Target, a transcriptional regulator from Halorubellus (possibly one domain of it): MSPDVSDLSLEKRVVLLGLASLEAEDGTPAHAPRVRRSCSERVAPHSEAVVGTLDEATVARALNELDASGHVDRVTPDTTSAVGKGRPEFALAAPTDAALSALGDDDALADAVDAVRDAT

Starting nanobody, numbered sequentially along the chain: QVQLQESGGGLVQAGESLRLSCAASGGTSSINVMGWFRQAPGKEREFVASIRWSTGNSYAMDFVKGRFTISRDNSKNTLYLQMNSLKPEDTAVYYCAANKKFGLGLPSGEYDYWGQGTQVTVSS

Here is the predicted structure of the unmutated complex.
């Protein structure tokens, strides 16, 4: 069951790919700052369609919207920390390979998907 | 420490249903994903479906989509596989597996704990 990413904005597809890159390296669940770094380090260098830097608030909003649409699974951290409330973490709602295949059909991200696959 | 025990396999006719159970015991607090694999004679072990334990989010392969449903009961530490509309091609030993990693659908070599398997035989 491959995820349907055809209705997602480029911004959401970039964020989803950044999360997929982390998951391919066992780096999920991940907070929005970690996903933002993945997007800037692993996705943006391989796509001319990705212009500028996504800020953390934008990435967090995209992750929550991706959770609402079933592309991402929001994982609430254990609440035993001294902080008293956990920040949301996120993981893919599908296998990594299925997400990469769906995202790779997009010309804007095809090179970035290839880079993620080659790095793993 | 973590022990997985499958049950519910057997011999059924094509078109019938079975429900497999997998009871988990021992140090299960570290488990993040549980799933089902199957292995037919002469074939490699094949991923069927998995579920992220904390959220209940699940994924199943297309060849069983619509026929098999994975579910869990946190109060009993038990994983289920409801198998409907069974076909002779579904004949296999079914294995319960558990993983400390968060990825859904990881290859069999990535899973930390395994049950001993339960035979499902579907006759025509």
């Amino acid at each position: 069951m491959s995820p349907d990413v055809s209705d997602l904005s480029l911004e959401k597809r970039v964020v989803l790919l950044g999360l997929a890159s982390l998951e391919a390296e066992d780096g999920t669940p991940a907070h929005a700052p970690r996903v933002r770094r993945s997007c800037s380090e692993r996705v943006a260098p391989h796509s001319e369609a990705v212009v500028g830097t996504l800020d953390e608030a934008t990435v967090a909003r995209a992750l929550n919207e991706l959770d609402a649409s079933g592309h991402v699974d929001r994982v609430t951290p254990d609440t035993t920390s001294a902080v008293g409330k956990g920040r949301p973490e996120f993981a893919l709602a599908a296998p990594t390979d299925a997400a990469l295949s769906a995202l790779g059909d997009d010309d804007a991200l095809a090179d970035a998907v290839d880079a993620v696959r080659d790095a793993t | 420490q973590v022990q997985l025990q499958e049950s519910g396999g057997g011999l059924v006719q094509a078109g019938e249903s079975l429900r497999l159970s997998c009871a988990a015991s021992g140090g299960t607090s570290s488990i993040n994903v549980m799933g089902w694999f199957r292995q037919a004679p002469g074939k490699e072990r094949e991923f069927v479906a998995s579920i992220r334990w904390s959220t209940g989010n699940s994924y199943a392969m297309d060849f069983v989509k619509g026929r098999f449903t994975i579910s869990r009961d946190n109060s009993k530490n038990t994983l289920y596989l409801q198998m409907n509309s069974l076909k002779p091609e579904d004949t296999a030993v079914y294995y319960c597996a558990a993983n400390k990693k968060f990825g859904l659908g990881l290859p069999s070599g990535e899973y930390d704990y395994w049950g001993q398997g339960t035979q499902v035989t579907v006759s025509s």

Every structure here is computed, and every statement about binding comes from a prediction of the interface rather than a measurement.

## Design 1: CDR2, position 57

Q: The binder's Asn57 rests against target Asp73 and Ala93 and hydrogen-bonds to the Ala93 backbone. What does Asn57Thr do?

A: It is predicted to be very harmful, and no reliable binding pose emerges. The shorter, branched threonine may be unable to reach that backbone.

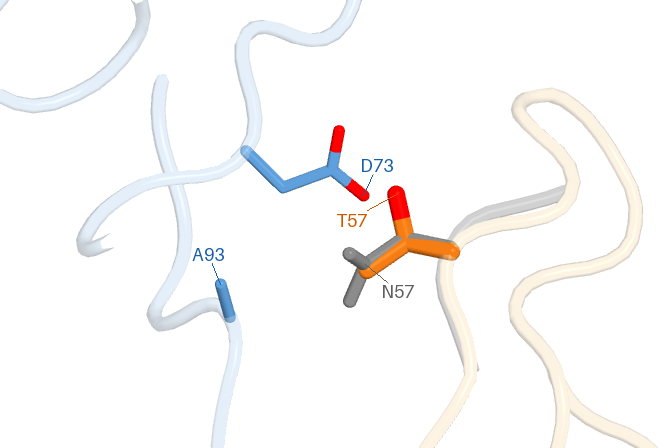
Asn57Thr overlaid on the earlier pose near Asp73 and Ala93, with the old side chain gray, the new one orange and target residues blue. The close-ups each come from a single predicted structure, whose polar contacts are dashed; the discussion ignores those that don't recur across predictions.

## Design 2: CDR3, position 102

Q: The binder's Phe102 lies against target Thr28, Pro29 and Val75. How does Phe102Tyr fare?

A: Predicted binding is sharply reduced, and the binder's placement becomes uncertain. The added hydroxyl may suit this largely nonpolar patch poorly.

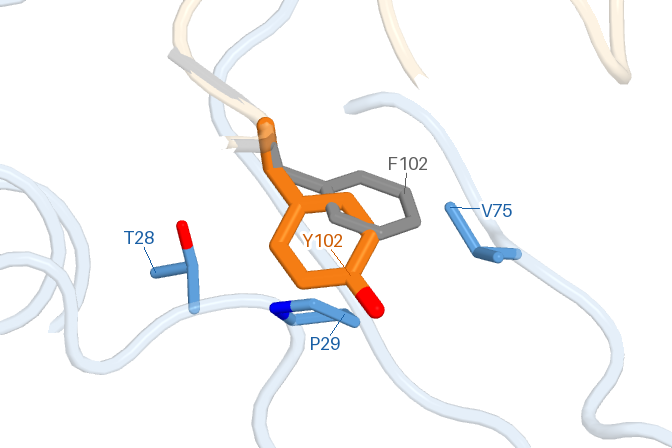
Phe102Tyr overlaid on the earlier pose, near target Thr28, Pro29 and Val75.

## Design 3: CDR3, position 104

Q: The binder's Leu104 touches Ala94 in a target loop. What follows from Leu104Thr?

A: The mutation is predicted to destabilize the complex severely, leaving no dependable pose. Threonine probably offers too little reach and nonpolar surface.

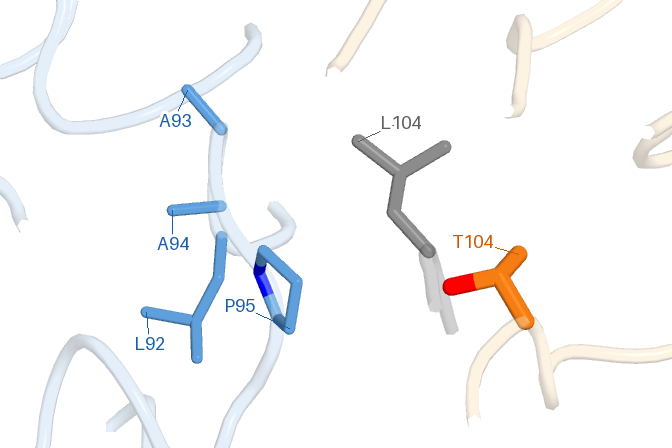
Leu104Thr overlaid on the earlier pose, beside target Leu92 through Pro95.

## Design 4: CDR2, position 57

Q: Asn57Gly removes the side chain that meets target Asp73 and Ala93. What is the effect?

A: Affinity is expected to fall, though less steeply than with threonine. The pose is again uncertain. Glycine presumably gives up asparagine's contacts without putting anything awkward in their place.

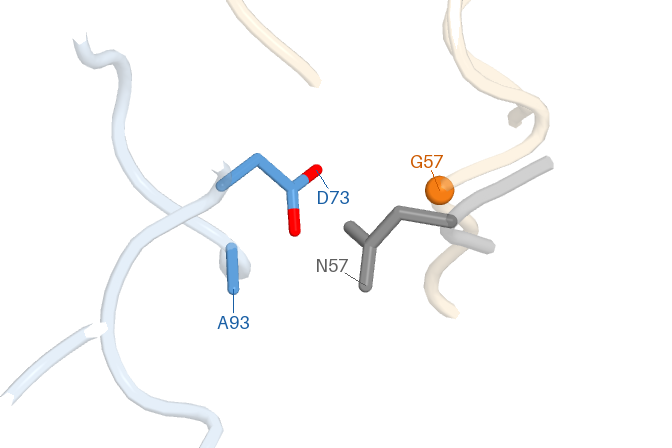
Asn57Gly with target Asp73 and Ala93.

## Design 5: CDR2, position 52

Q: The binder's Arg52 forms a salt bridge with target Asp73 and a hydrogen bond to the Leu92 backbone. What happens with Arg52Trp?

A: This is predicted to diminish binding greatly, with no trustworthy pose. Tryptophan is bulky and uncharged, so it probably cannot replace arginine's polar links.

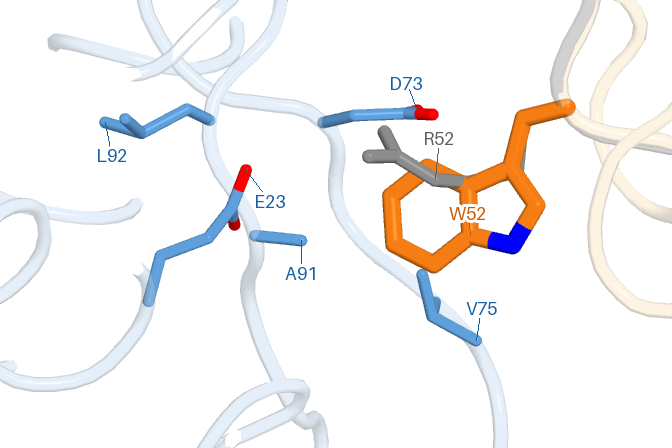
Arg52Trp overlaid on the earlier pose, near target Glu23, Asp73 and Leu92.

## Design 6: CDR3, position 104

Q: Leu104Trp puts a large aromatic side chain where leucine touches target Ala94. How does the complex respond?

A: A large drop in affinity is expected, and the model cannot place the binder with confidence. The rigid rings may fit poorly against this loop.

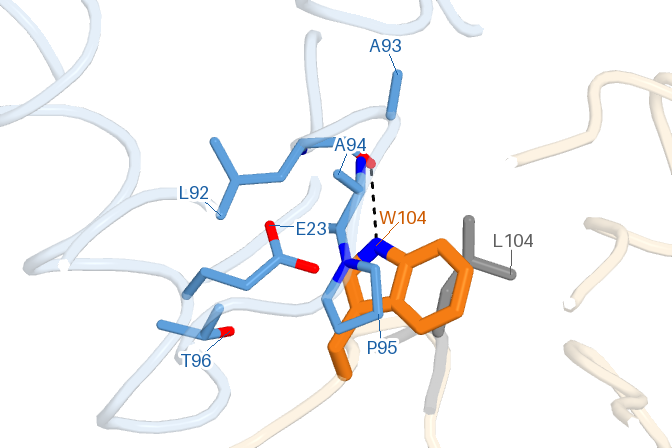
Leu104Trp beside target Leu92 through Thr96.

## Design 7: CDR2, position 52

Q: Arg52Ala trims the partner of target Asp73 and Leu92 to a methyl group. What results?

A: Predicted binding is greatly reduced, without a credible pose. Small and large replacements fare alike, suggesting that arginine's charge and hydrogen bonding matter.

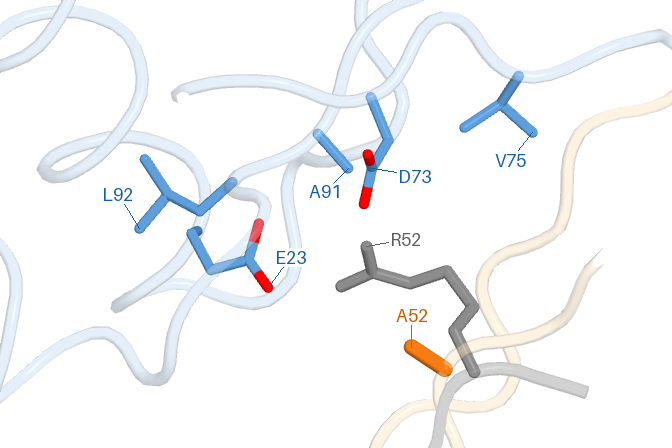
Arg52Ala near target Glu23, Asp73 and Leu92.

## Design 8: CDR2, position 59

Q: The binder's Tyr59 contacts target Met1, Ala94 and Pro95 and hydrogen-bonds to the Met1 backbone. What does Tyr59Asn do?

A: The swap is predicted to be strongly destabilizing, and the pose is left in doubt. Asparagine likely lacks the broad surface needed to span these residues.

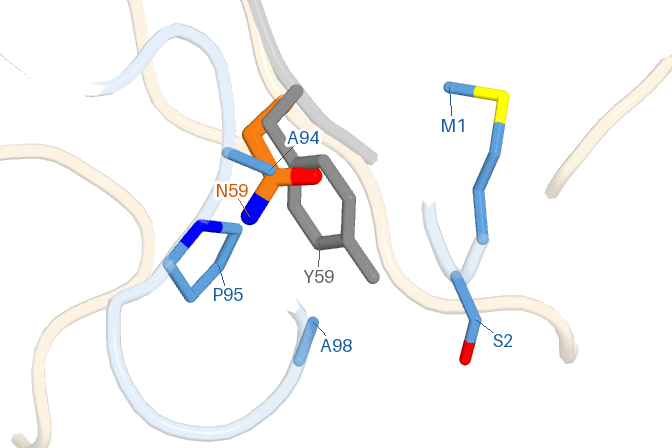
Tyr59Asn overlaid on the earlier pose, near target Met1, Ala94 and Pro95.

## Design 9: CDR3, position 104

Q: Leu104Met places an unbranched side chain at leucine's contact with target Ala94. How does it compare?

A: It is predicted to boost binding and becomes the best design so far. Met104 touches both Ala94 and Pro95. The binder's Leu106 also gains contact with Pro95, while Phe102 loses target Val75. Methionine's flexible, nonpolar chain may follow the loop better than leucine, threonine or tryptophan can.

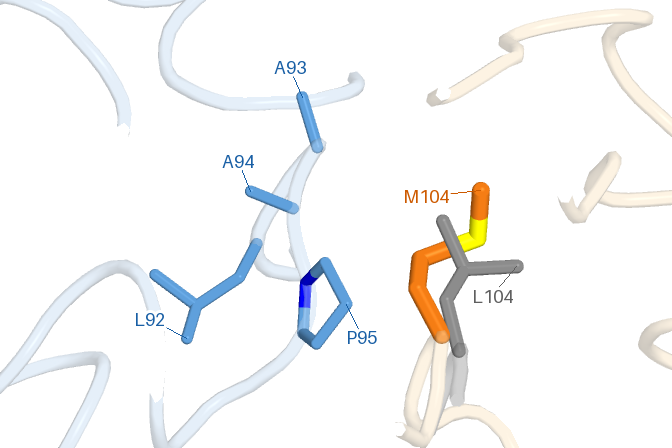
Leu104Met beside target Leu92 through Pro95.

## Design 10: CDR2, position 57

Q: With Met104 in place, Asn57 still contacts target Asp73 and Ala93, including the Ala93 backbone. What about Asn57His?

A: Histidine is predicted to be very harmful, yielding no convincing pose. Although it can form hydrogen bonds, its ring may not fit where the compact amide does.

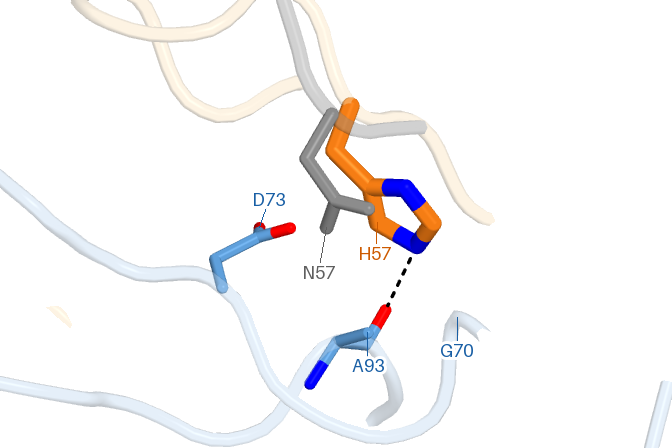
Asn57His near target Gly70, Asp73 and Ala93.

## Design 11: CDR3, position 106

Q: The binder's Leu106 leans on target Pro95. What does Leu106Thr bring?

A: The mutation is expected to enhance affinity and is carried forward alongside Met104. Thr106 keeps the Pro95 contact, and the binder's Phe102 regains target Val75. A smaller, more polar residue may sit more comfortably near the target's acidic Asp97.

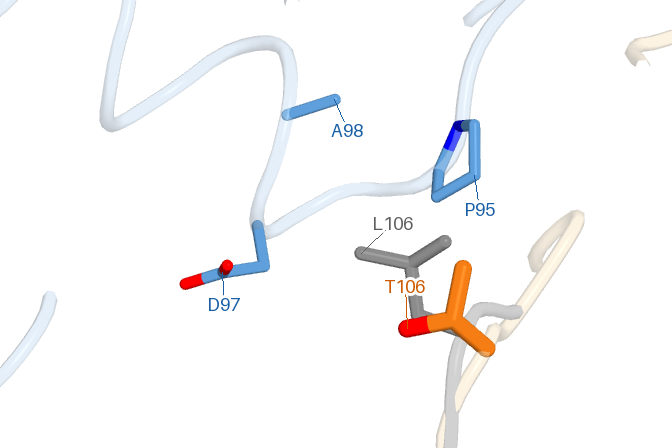
Leu106Thr with target Pro95, Asp97 and Ala98.

## Design 12: CDR3, position 102

Q: In the best design so far, Phe102 touches target Thr28, Pro29, Val75 and Ala91. How does Phe102Tyr fare in this background?

A: Again it is predicted to diminish binding greatly. This time there is a pose to inspect, in which Tyr102 keeps its other contacts but loses Ala91. The binder's Asn57 gains a hydrogen bond to target Asp73 but no longer rests on Ala93, and its Lys65 picks up target Met1. The hydroxyl may displace the ring and shift the interface.

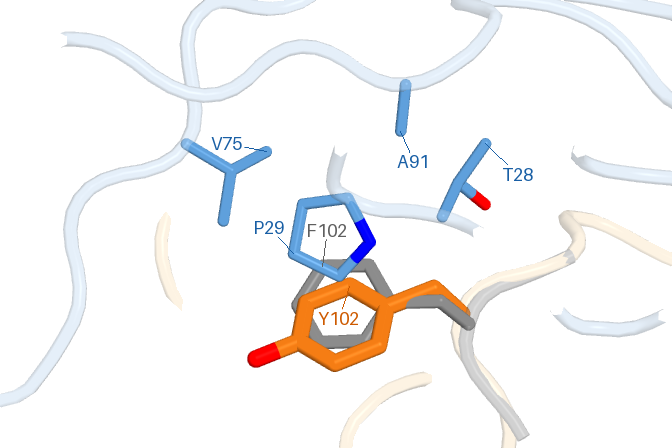
Phe102Tyr with target Thr28, Pro29, Val75 and Ala91.

## Design 13: CDR2, position 53

Q: The binder's Trp53 makes no consistent contact with the target. What is the effect of Trp53Leu?

A: Predicted binding is improved, so Leu53 joins Met104 and Thr106. Leucine makes no lasting contact either, though the binder's Lys65 now touches target Met1. The contacts do not clearly explain the gain.

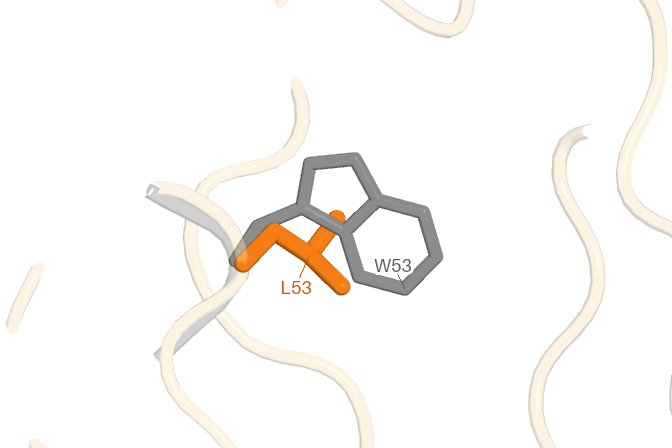
Trp53Leu, with no target residue close enough to draw.

## Design 14: CDR2, position 59

Q: Tyr59 touches target Met1, Ala94 and Pro95 and bonds to the Met1 backbone. What changes with Tyr59Trp?

A: Predicted binding is essentially unchanged, and tyrosine stays. Trp59 loses the hydrogen bond but extends to target Ser2 and Pro3, while the binder's Met61 replaces Lys65 against Met1. Together with the asparagine result, this suggests that aromatic surface matters more here than the hydrogen bond.

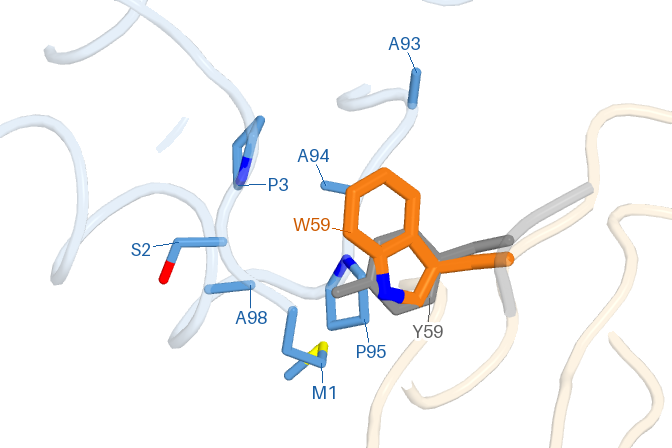
Tyr59Trp with target Met1, Ser2, Pro3, Ala94 and Pro95.

## Design 15: CDR3, position 105

Q: The binder's Gly105 only grazes target Pro95. What does Gly105Ser do?

A: It is predicted to stabilize the complex and is kept. Ser105 merely brushes target Pro95 and Asp97, but other binder residues shift. Met104 gains a backbone-to-backbone hydrogen bond with target Thr96, and Arg52 adds a salt bridge to target Glu23. Met61 takes over from Lys65 against target Met1, and Lys101 loses its salt bridge to target Asp26. Serine, being less flexible than glycine, may favor a loop shape that fits better.

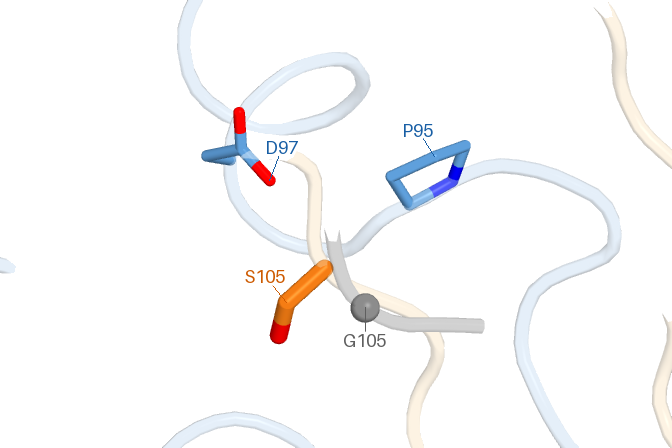
Gly105Ser near target Pro95 and Asp97.

## Design 16: CDR2, position 52

Q: Arg52 now forms salt bridges with target Glu23 and Asp73 and still bonds to the Leu92 backbone. What follows from Arg52Leu?

A: The mutation is expected to reduce affinity drastically, and no reliable pose remains. Like tryptophan and alanine, leucine offers no charge to pair with the acids, which probably explains the loss.

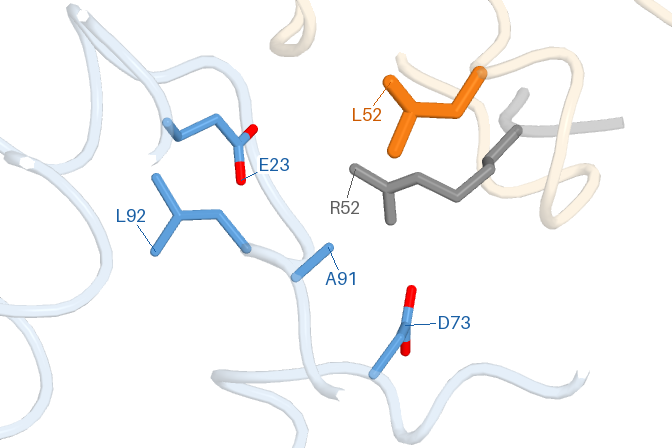
Arg52Leu near target Glu23, Asp73 and Leu92.

## What this target wants

The best design overall is design 15, carrying Trp53Leu + Leu104Met + Gly105Ser + Leu106Thr. Its interface is modelled with confidence, and its predicted binding is greatly improved over the start.

Its sequence: QVQLQESGGGLVQAGESLRLSCAASGGTSSINVMGWFRQAPGKEREFVASIRLSTGNSYAMDFVKGRFTISRDNSKNTLYLQMNSLKPEDTAVYYCAANKKFGMSTPSGEYDYWGQGTQVTVSS

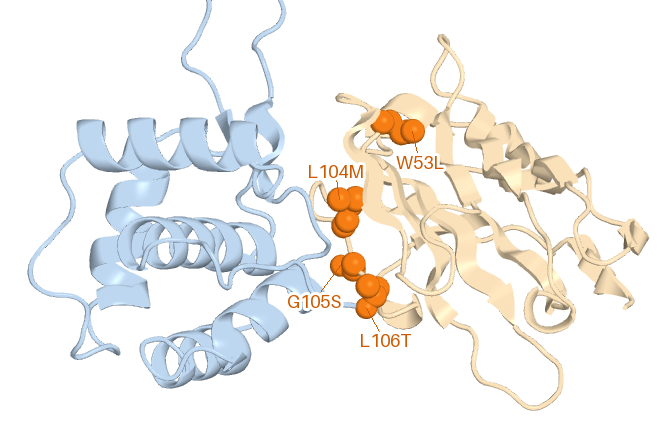
The whole final complex, with the target pale blue, the binder pale orange and the mutated side chains as orange spheres.

In CDR2, the predictions favor arginine at 52, pairing with target Glu23 and Asp73, and asparagine at 57, against target Asp73 and Ala93. Position 59 appears to need a large aromatic, tyrosine or tryptophan, between the target's N-terminus and Pro95. The binder's Thr55 also hydrogen-bonds to Asp73 but was never varied.

In CDR3, they favor phenylalanine at 102, on target Thr28, Pro29, Val75 and Ala91, and flexible, nonpolar methionine at 104, along target Ala94 and Pro95. Small polar residues suit 105 and 106, with Thr106 hydrogen-bonding to target Asp97 in the final model. Away from direct contact, leucine is preferred to tryptophan at binder position 53.

The predictions argue against uncharged replacements at 52, threonine, glycine or histidine at 57, asparagine at 59, tyrosine at 102, and threonine or tryptophan at 104.